# Tuning a nanobody against a DUF2606 protein

The target is a DUF2606 domain-containing protein from the Bacillus cereus group, possibly just one domain of it. Its site combines a hydrophobic patch on several strands with neighboring loops bearing prolines and charged residues.

Target sequence: MNNKEKQPIKDFEIILMKDESPEPSKEIGISIGKTDEEGKVIWRNVRKGNYIIFLPNGETQIVRVNDRDETRVINILL

Starting nanobody: QVQLVETGGGLVQAGGSLRLSCVASGGSENILYTGWFRQAPGKERDFVAGIFLILNATYYQDSVKGRFTISRDNAKNTVYLQMNSLKPEDTAVYYCKAVMRRRDSRGSFPDVWGRGTLVTVSS

Modelled complex:
Amino acid sequence: MNNKEKQPIKDFEIILMKDESPEPSKEIGISIGKTDEEGKVIWRNVRKGNYIIFLPNGETQIVRVNDRDETRVINILL
Amino acid sequence: QVQLVETGGGLVQAGGSLRLSCVASGGSENILYTGWFRQAPGKERDFVAGIFLILNATYYQDSVKGRFTISRDNAKNTVYLQMNSLKPEDTAVYYCKAVMRRRDSRGSFPDVWGRGTLVTVSS
Repeated sequence: MNNKEKQPIKDFEIILMKDESPEPSKEIGISIGKTDEEGKVIWRNVRKGNYIIFLPNGETQIVRVNDRDETRVINILL
Repeated sequence: QVQLVETGGGLVQAGGSLRLSCVASGGSENILYTGWFRQAPGKERDFVAGIFLILNATYYQDSVKGRFTISRDNAKNTVYLQMNSLKPEDTAVYYCKAVMRRRDSRGSFPDVWGRGTLVTVSS
């Protein structure tokens, strides 16, 4: 009987791609740093918009930023 | 439509090396991510290594760090997995996966899989 718990992804460089539906932006993605031992990275002075994070296994997470210049804690658990 | 073909599998003794190739055709410029996965008998398919083709960002499952290297050759539309210091527990069918940059009508990023290549590591 397997109970799988989500685990933090450590030391993983988070690259955000601006979402220009139906595709991510063709511009180079934004690196916001590497996750720490808890799977967290802090993104400061975030511009309003929708963004896509691609995870190590190719899956995606969506980040929606409603206000300009937010500071966000992005927490990656798989 | 993108298609992936893996090559380079085979039988190798423990401690040996193999280089796997994932050749993309039919629109490889639409690929944002290529990853290698493996499935041992009786087990689920597990992530091994991945590369985002923008910025060349790479990452690895802990059990293969320092032994395996993912790389790409854009001129050949090929992503490689160099596997060194192979162990019997690396025995599996290895699959490559590509994730496309354009969402489908359901809002998902489509992925495609190759058919796999068998790697057998004998003790």

The structures and binding effects described here are all computed, and only experiments could confirm them. Numbering runs sequentially along each chain and follows no antibody scheme. Each trial makes substitutions in the incumbent, the best binder so far.

## Trial 1: F52D/R102W

What do an aspartate in CDR2 and a tryptophan in CDR3 do?

Prediction: The pair is expected to hurt. Binder F52 rests against target F54 and L55, while aspartate finds no steady partner. W102 gives up the arginine's salt bridge to target E23. Either loss could be responsible.

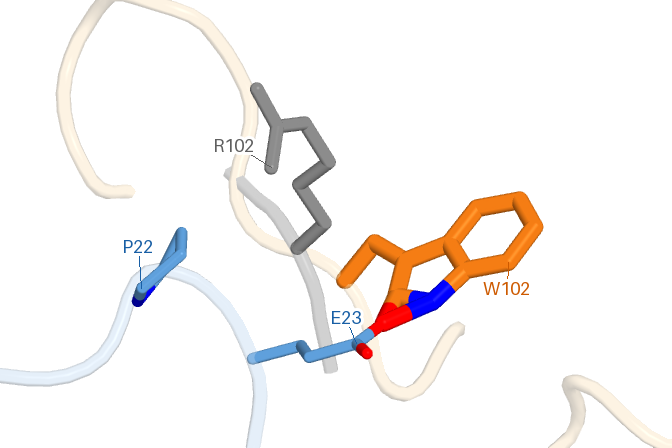
R102W beside target P22 and E23, with the old side chain gray, the new one orange and target residues blue. The close-ups each come from a single predicted structure, whose polar contacts are dashed; the discussion ignores those that don't recur across predictions.

## Trial 2: I54L

Does moving a side-chain branch in CDR2 matter?

Prediction: Binding is expected to stay about the same. The isoleucine has no steady contact and leucine only grazes target M17, so little changes. The starting design remains the incumbent.

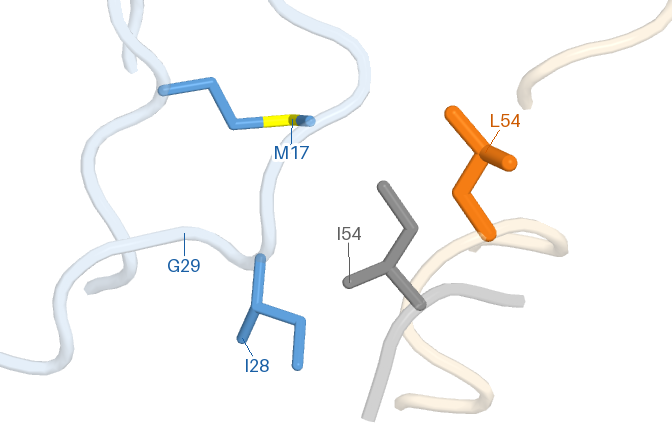
I54L near target M17, I28 and G29.

## Trial 3: K97Q/F109S

How does CDR3 fare with two neutral polar replacements?

Prediction: They are predicted to weaken binding greatly. In the incumbent, K97 hydrogen-bonds to the backbone of target N57, and F109 sits against target P24, I52, F54 and T60. The variant cannot be placed reliably, so the loss of these anchors is only a likely explanation.

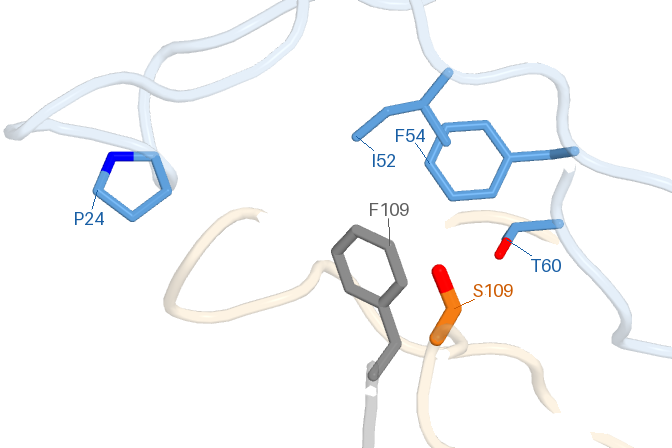
F109S with target P24, I52, F54 and T60.

## Trial 4: Y33K/A57S

What if CDR1 takes a lysine and CDR2 a serine?

Prediction: The complex is predicted to lose stability. Binder Y33 lies along target P56, N57 and G58 and hydrogen-bonds to the P56 backbone. Lysine bonds to the backbone of target L55 instead, and serine to target E13. These bonds may not repay the lost packing.

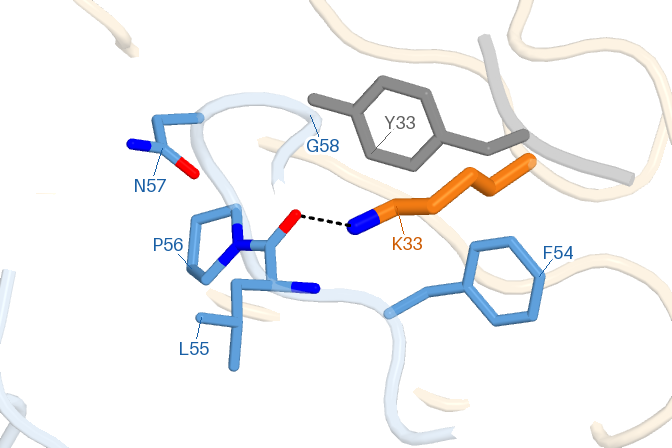
Y33K beside target F54 through G58.

## Trial 5: Y33V/L55K

What about valine at binder position 33, with lysine at 55?

Prediction: This is predicted to strengthen binding, and it becomes the incumbent. Valine keeps contact with target P56, though the tyrosine's hydrogen bond goes. K55 still touches target I15 and adds a salt bridge to target E13, while binder R101 loses its bridge to target E23. Lysine's long stem and charged tip plausibly suit this mixed surface, but neither substitution is tested alone.

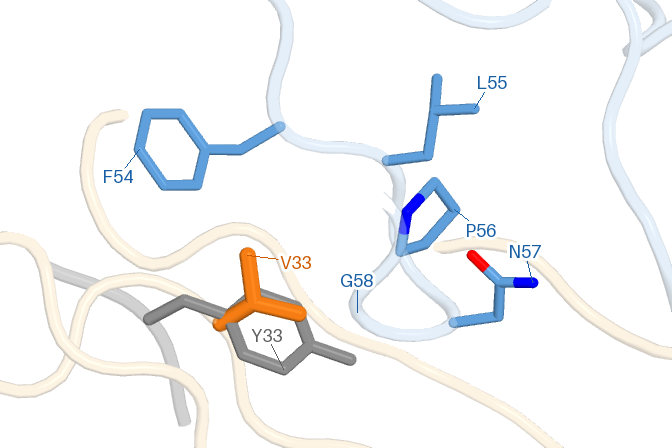
Y33V beside target F54 through G58.

## Trial 6: F52L

What happens when leucine replaces this CDR2 ring?

Prediction: The substitution is expected to help, and it is carried forward. Phenylalanine contacts target I15, M17 and F54, whereas leucine only brushes target F54. Farther off, binder E44 gains packing against target K4. The contacts do not readily explain the gain, although a smaller side chain might let the surfaces settle together.

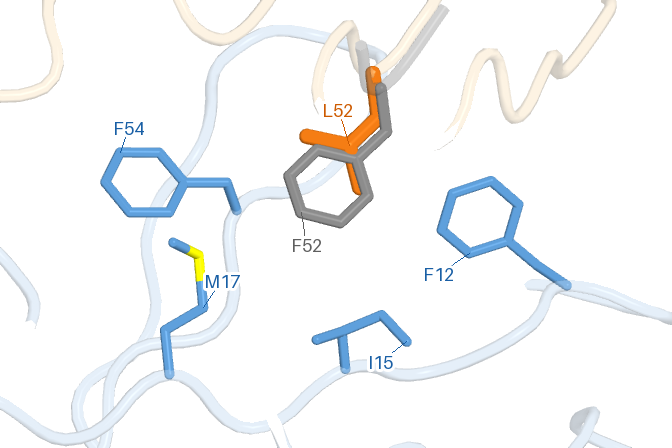
F52L among target F12, I15, M17 and F54.

## Trial 7: Y59D

Can aspartate stand in for this CDR2 tyrosine?

Prediction: Weaker binding is expected. Tyrosine covers target I9, F12 and P56 and hydrogen-bonds to the backbone of target K10. Aspartate retains only the I9 and P56 contacts, and is probably too short and polar for this patch.

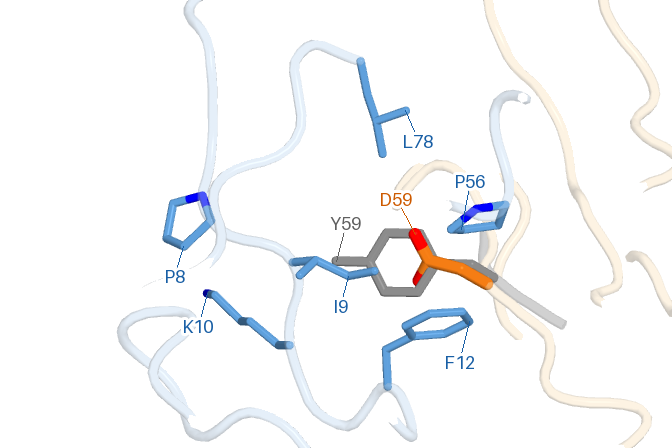
Y59D with target I9, K10, F12, P56 and their neighbors.

## Trial 8: L52F/R103T

What follows from restoring the CDR2 phenylalanine and putting threonine in CDR3?

Prediction: The combination is predicted to destabilize the complex. Binder R103 forms a salt bridge with target D19, and holds target P22 through packing and a backbone hydrogen bond. Threonine loses all of this, and the pose shifts. The restored ring touches target F12, I15 and F54 but reverses a favorable substitution, so both changes may contribute.

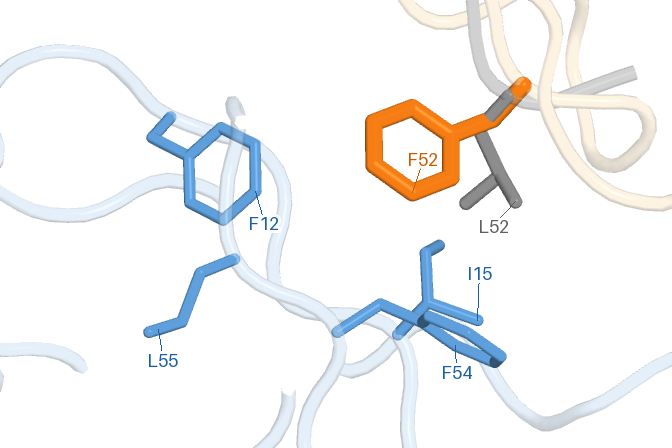
L52F near target F12, I15, F54 and L55, with the old binder overlaid on the new pose.

## Trial 9: R103P/F109L

How does CDR3 respond to proline and leucine?

Prediction: Binding is expected to weaken sharply. Proline loses the bridge to target D19 and only skims target P22. Leucine keeps the phenylalanine's contacts with target I52 and T60 but misses target F54. The pose shifts, perhaps because two CDR3 anchors loosen together.

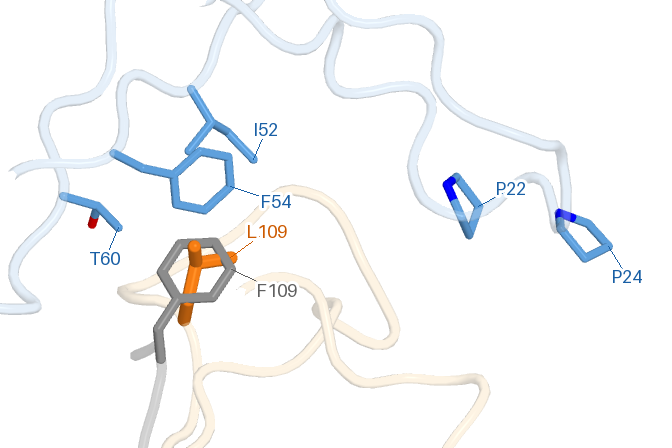
F109L with target P22, P24, I52, F54 and T60.

## Trial 10: G50I

What does a branched side chain do in place of this CDR2 glycine?

Prediction: It is expected to hurt badly. Glycine lies just within reach of target P56, and with isoleucine no dependable bound arrangement emerges. There is probably too little room for the added bulk.

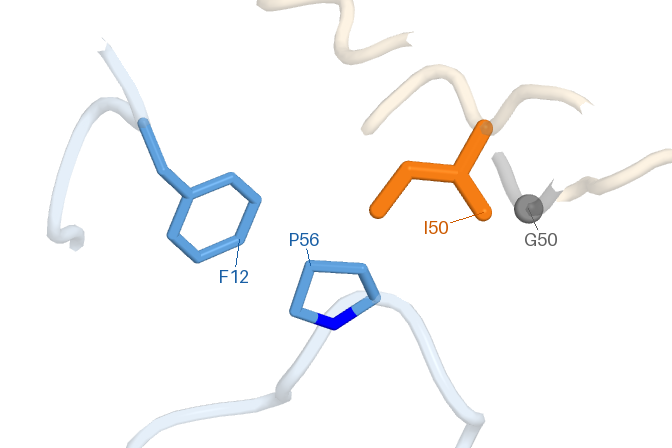
G50I near target F12 and P56.

## Trial 11: R101E/R103Y

What if two CDR3 arginines become glutamate and tyrosine?

Prediction: The pair is predicted to weaken binding. Binder position 101 trades a hydrogen bond to the backbone of target P24 for bonds to target S25, but brings negative charge close to target E23. Y103 lets go of target D19 and P22. This acidic loop likely prefers a positive partner.

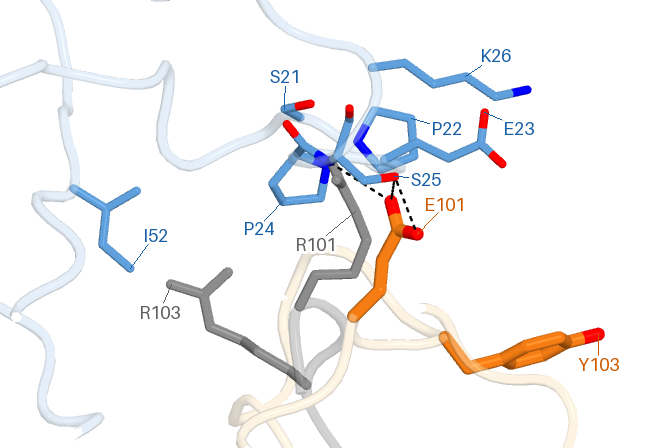
R101E/R103Y beside target S21 through K26 and I52.

## Trial 12: V33S/R103V

How do serine in CDR1 and valine in CDR3 fare?

Prediction: A large loss of complex stability is predicted. Serine keeps the old valine's contact with target F54 but loses target P56. V103 scarcely reaches target D19 and has no charge to pair with it. The pose shifts, and either substitution could contribute.

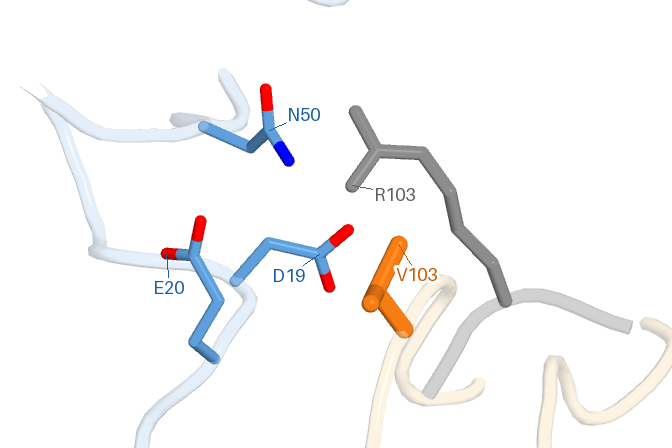
R103V near target D19, E20 and N50, with the old binder overlaid on the new pose.

## Trial 13: G50Y/F109Q

What happens when CDR2 gains a ring and CDR3 gives one up?

Prediction: Much weaker binding is expected. The nanobody adopts a different pose, in which Y50 touches target F54 and bonds to its backbone. Q109 has no steady partner, leaving the phenylalanine's patch at target I52, F54 and T60. Crowding at the former glycine and lost hydrophobic packing are both plausible causes.

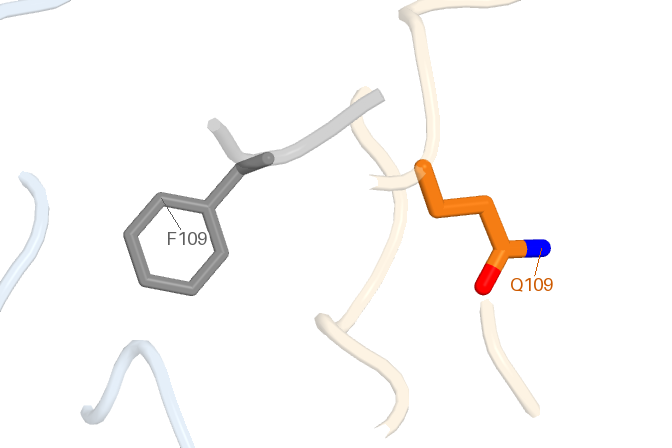
F109Q with the old binder overlaid on the new pose and no target residue close enough to draw.

## Trial 14: T34W/F109L

What does a CDR1 tryptophan do alongside leucine at binder position 109?

Prediction: Together they are predicted to destabilize the complex severely. Threonine grazes target P56, while tryptophan makes no lasting contact. Leucine holds target I52 but loses target F54 and T60, and binder K55 loses its salt bridge. Leucine may underfill the patch, though its effect is not isolated.

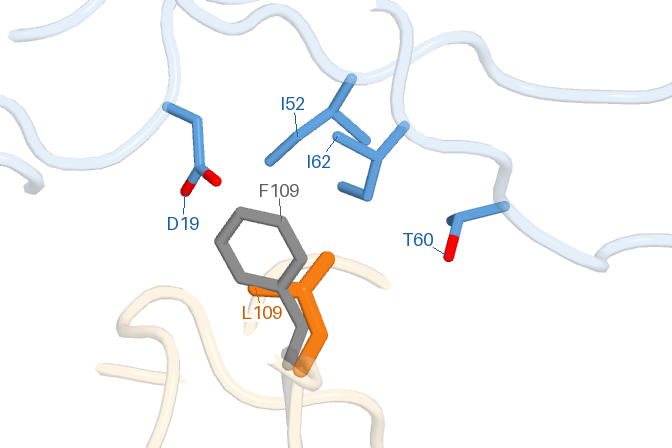
F109L near target D19, I52, T60 and I62, with the old binder overlaid on the new pose.

## Trial 15: L32F/L52Y

What if two binder leucines become aromatic?

Prediction: This is expected to hurt a great deal. F32 touches target M17 and F54, just as leucine does. Y52 expands a light contact into packing against target F12, F54, L55 and P56, plus a backbone hydrogen bond. Binder V33 loses target F54, which may signal crowding, but the contacts alone do not explain so large a drop.

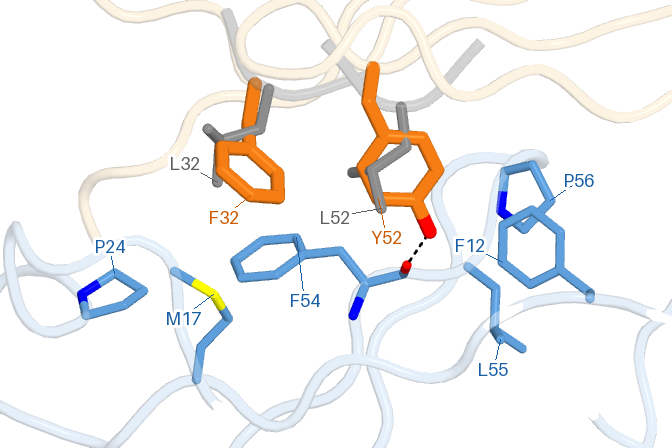
L32F/L52Y among target F12, M17, P24, F54, L55 and P56.

## Trial 16: L52F/R103A

How does the CDR2 phenylalanine fare with alanine in CDR3?

Prediction: Binding is predicted to weaken. The ring meets target I15 and F54, but alanine abandons target D19 and P22. Binder R102 also loses its bridge to target E23, so a looser hold on the acidic loop may add to the cost of reversing F52L.

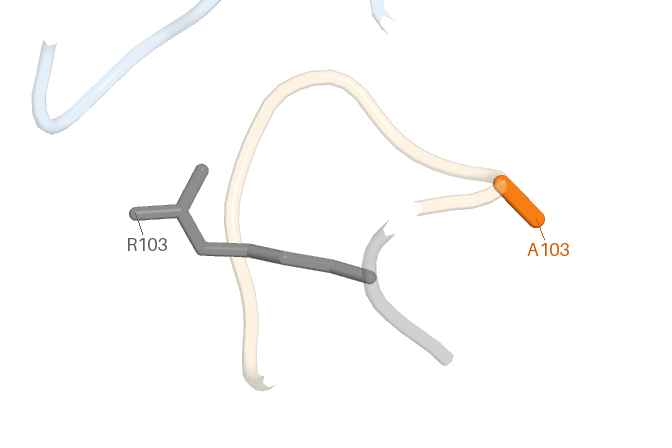
R103A with the old binder overlaid on the new pose and no target residue near enough to show.

## Trial 17: L32Q/I54R

What happens when two hydrophobic binder residues turn polar?

Prediction: The pair is predicted to stabilize the complex, and it joins the incumbent. Q32 keeps target F54 but releases target M17. R54 retains the isoleucine's contact with target M17 and adds a hydrogen bond to the backbone of target E27. Binder L52 also picks up target F12. Arginine's reach may help, but the credit cannot be divided.

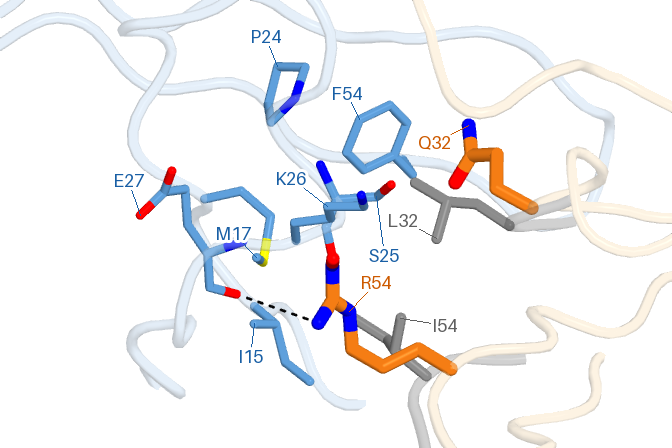
L32Q/I54R with target M17, E27, F54 and their neighbors.

## Trial 18: R54N/K97Q

Can neutral amides replace these two positive side chains?

Prediction: They are expected to hurt. N54 loses target M17 and E27 and merely brushes target S25. Q97 no longer bonds to the backbone of target N57. Both may lack the reach or charge for those backbone contacts, and the incumbent stands.

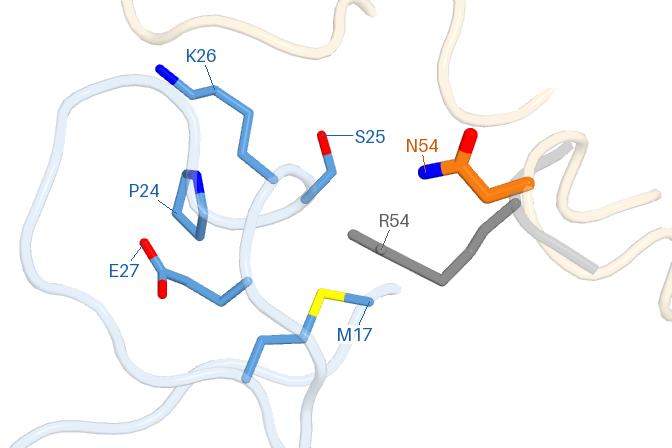
R54N near target M17 and P24 through E27.

## The resulting design

The best design, from trial 17, carries L32Q/Y33V/F52L/I54R/L55K. It is predicted to bind far better than the start, with a confidently modelled interface.

Final sequence: QVQLVETGGGLVQAGGSLRLSCVASGGSENIQVTGWFRQAPGKERDFVAGILLRKNATYYQDSVKGRFTISRDNAKNTVYLQMNSLKPEDTAVYYCKAVMRRRDSRGSFPDVWGRGTLVTVSS

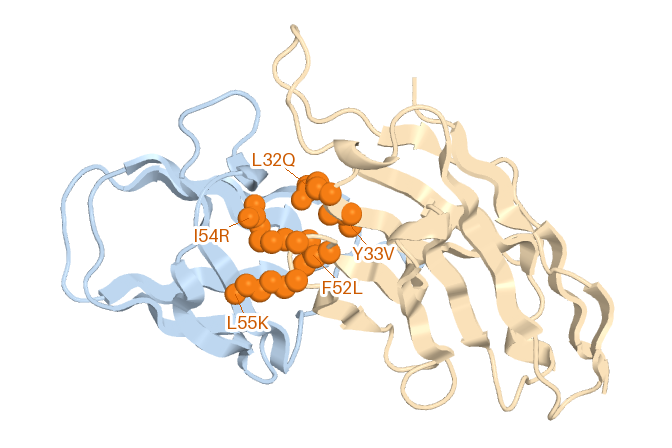
The final complex, with the target pale blue, the binder pale orange and side chains that differ from the start as orange spheres.

## What this target wants from a binder

The predictions favor aromatic side chains on two hydrophobic patches: binder F109 against target I52, F54 and T60, and binder Y59 against target I9, F12, P56 and L78. They favor positive charge at the acidic loop, where binder R102 and R103 pair with target E23 and D19. Long hydrogen-bond donors, binder R54 and K97, reach the target backbone at E27 and N57. Of these positions, only 59 loses its favored residue in a single substitution, so the case for the rest comes from paired changes.

Near target F54 and P56, the predictions favor modest size: glycine at binder position 50, leucine at 52 and, as parts of favorable pairs, valine at 33 and glutamine at 32. Binder K55 also arrives in a favorable pair, though its salt bridge is not among the final contacts.

The changes to avoid, by these predictions, are bulk at binder position 50, rings at 52, aspartate at 59, and removal of the CDR3 phenylalanine or positive charges. Extra contacts alone are a poor guide: at position 52, leucine touches less of the target than phenylalanine and is still predicted to bind better.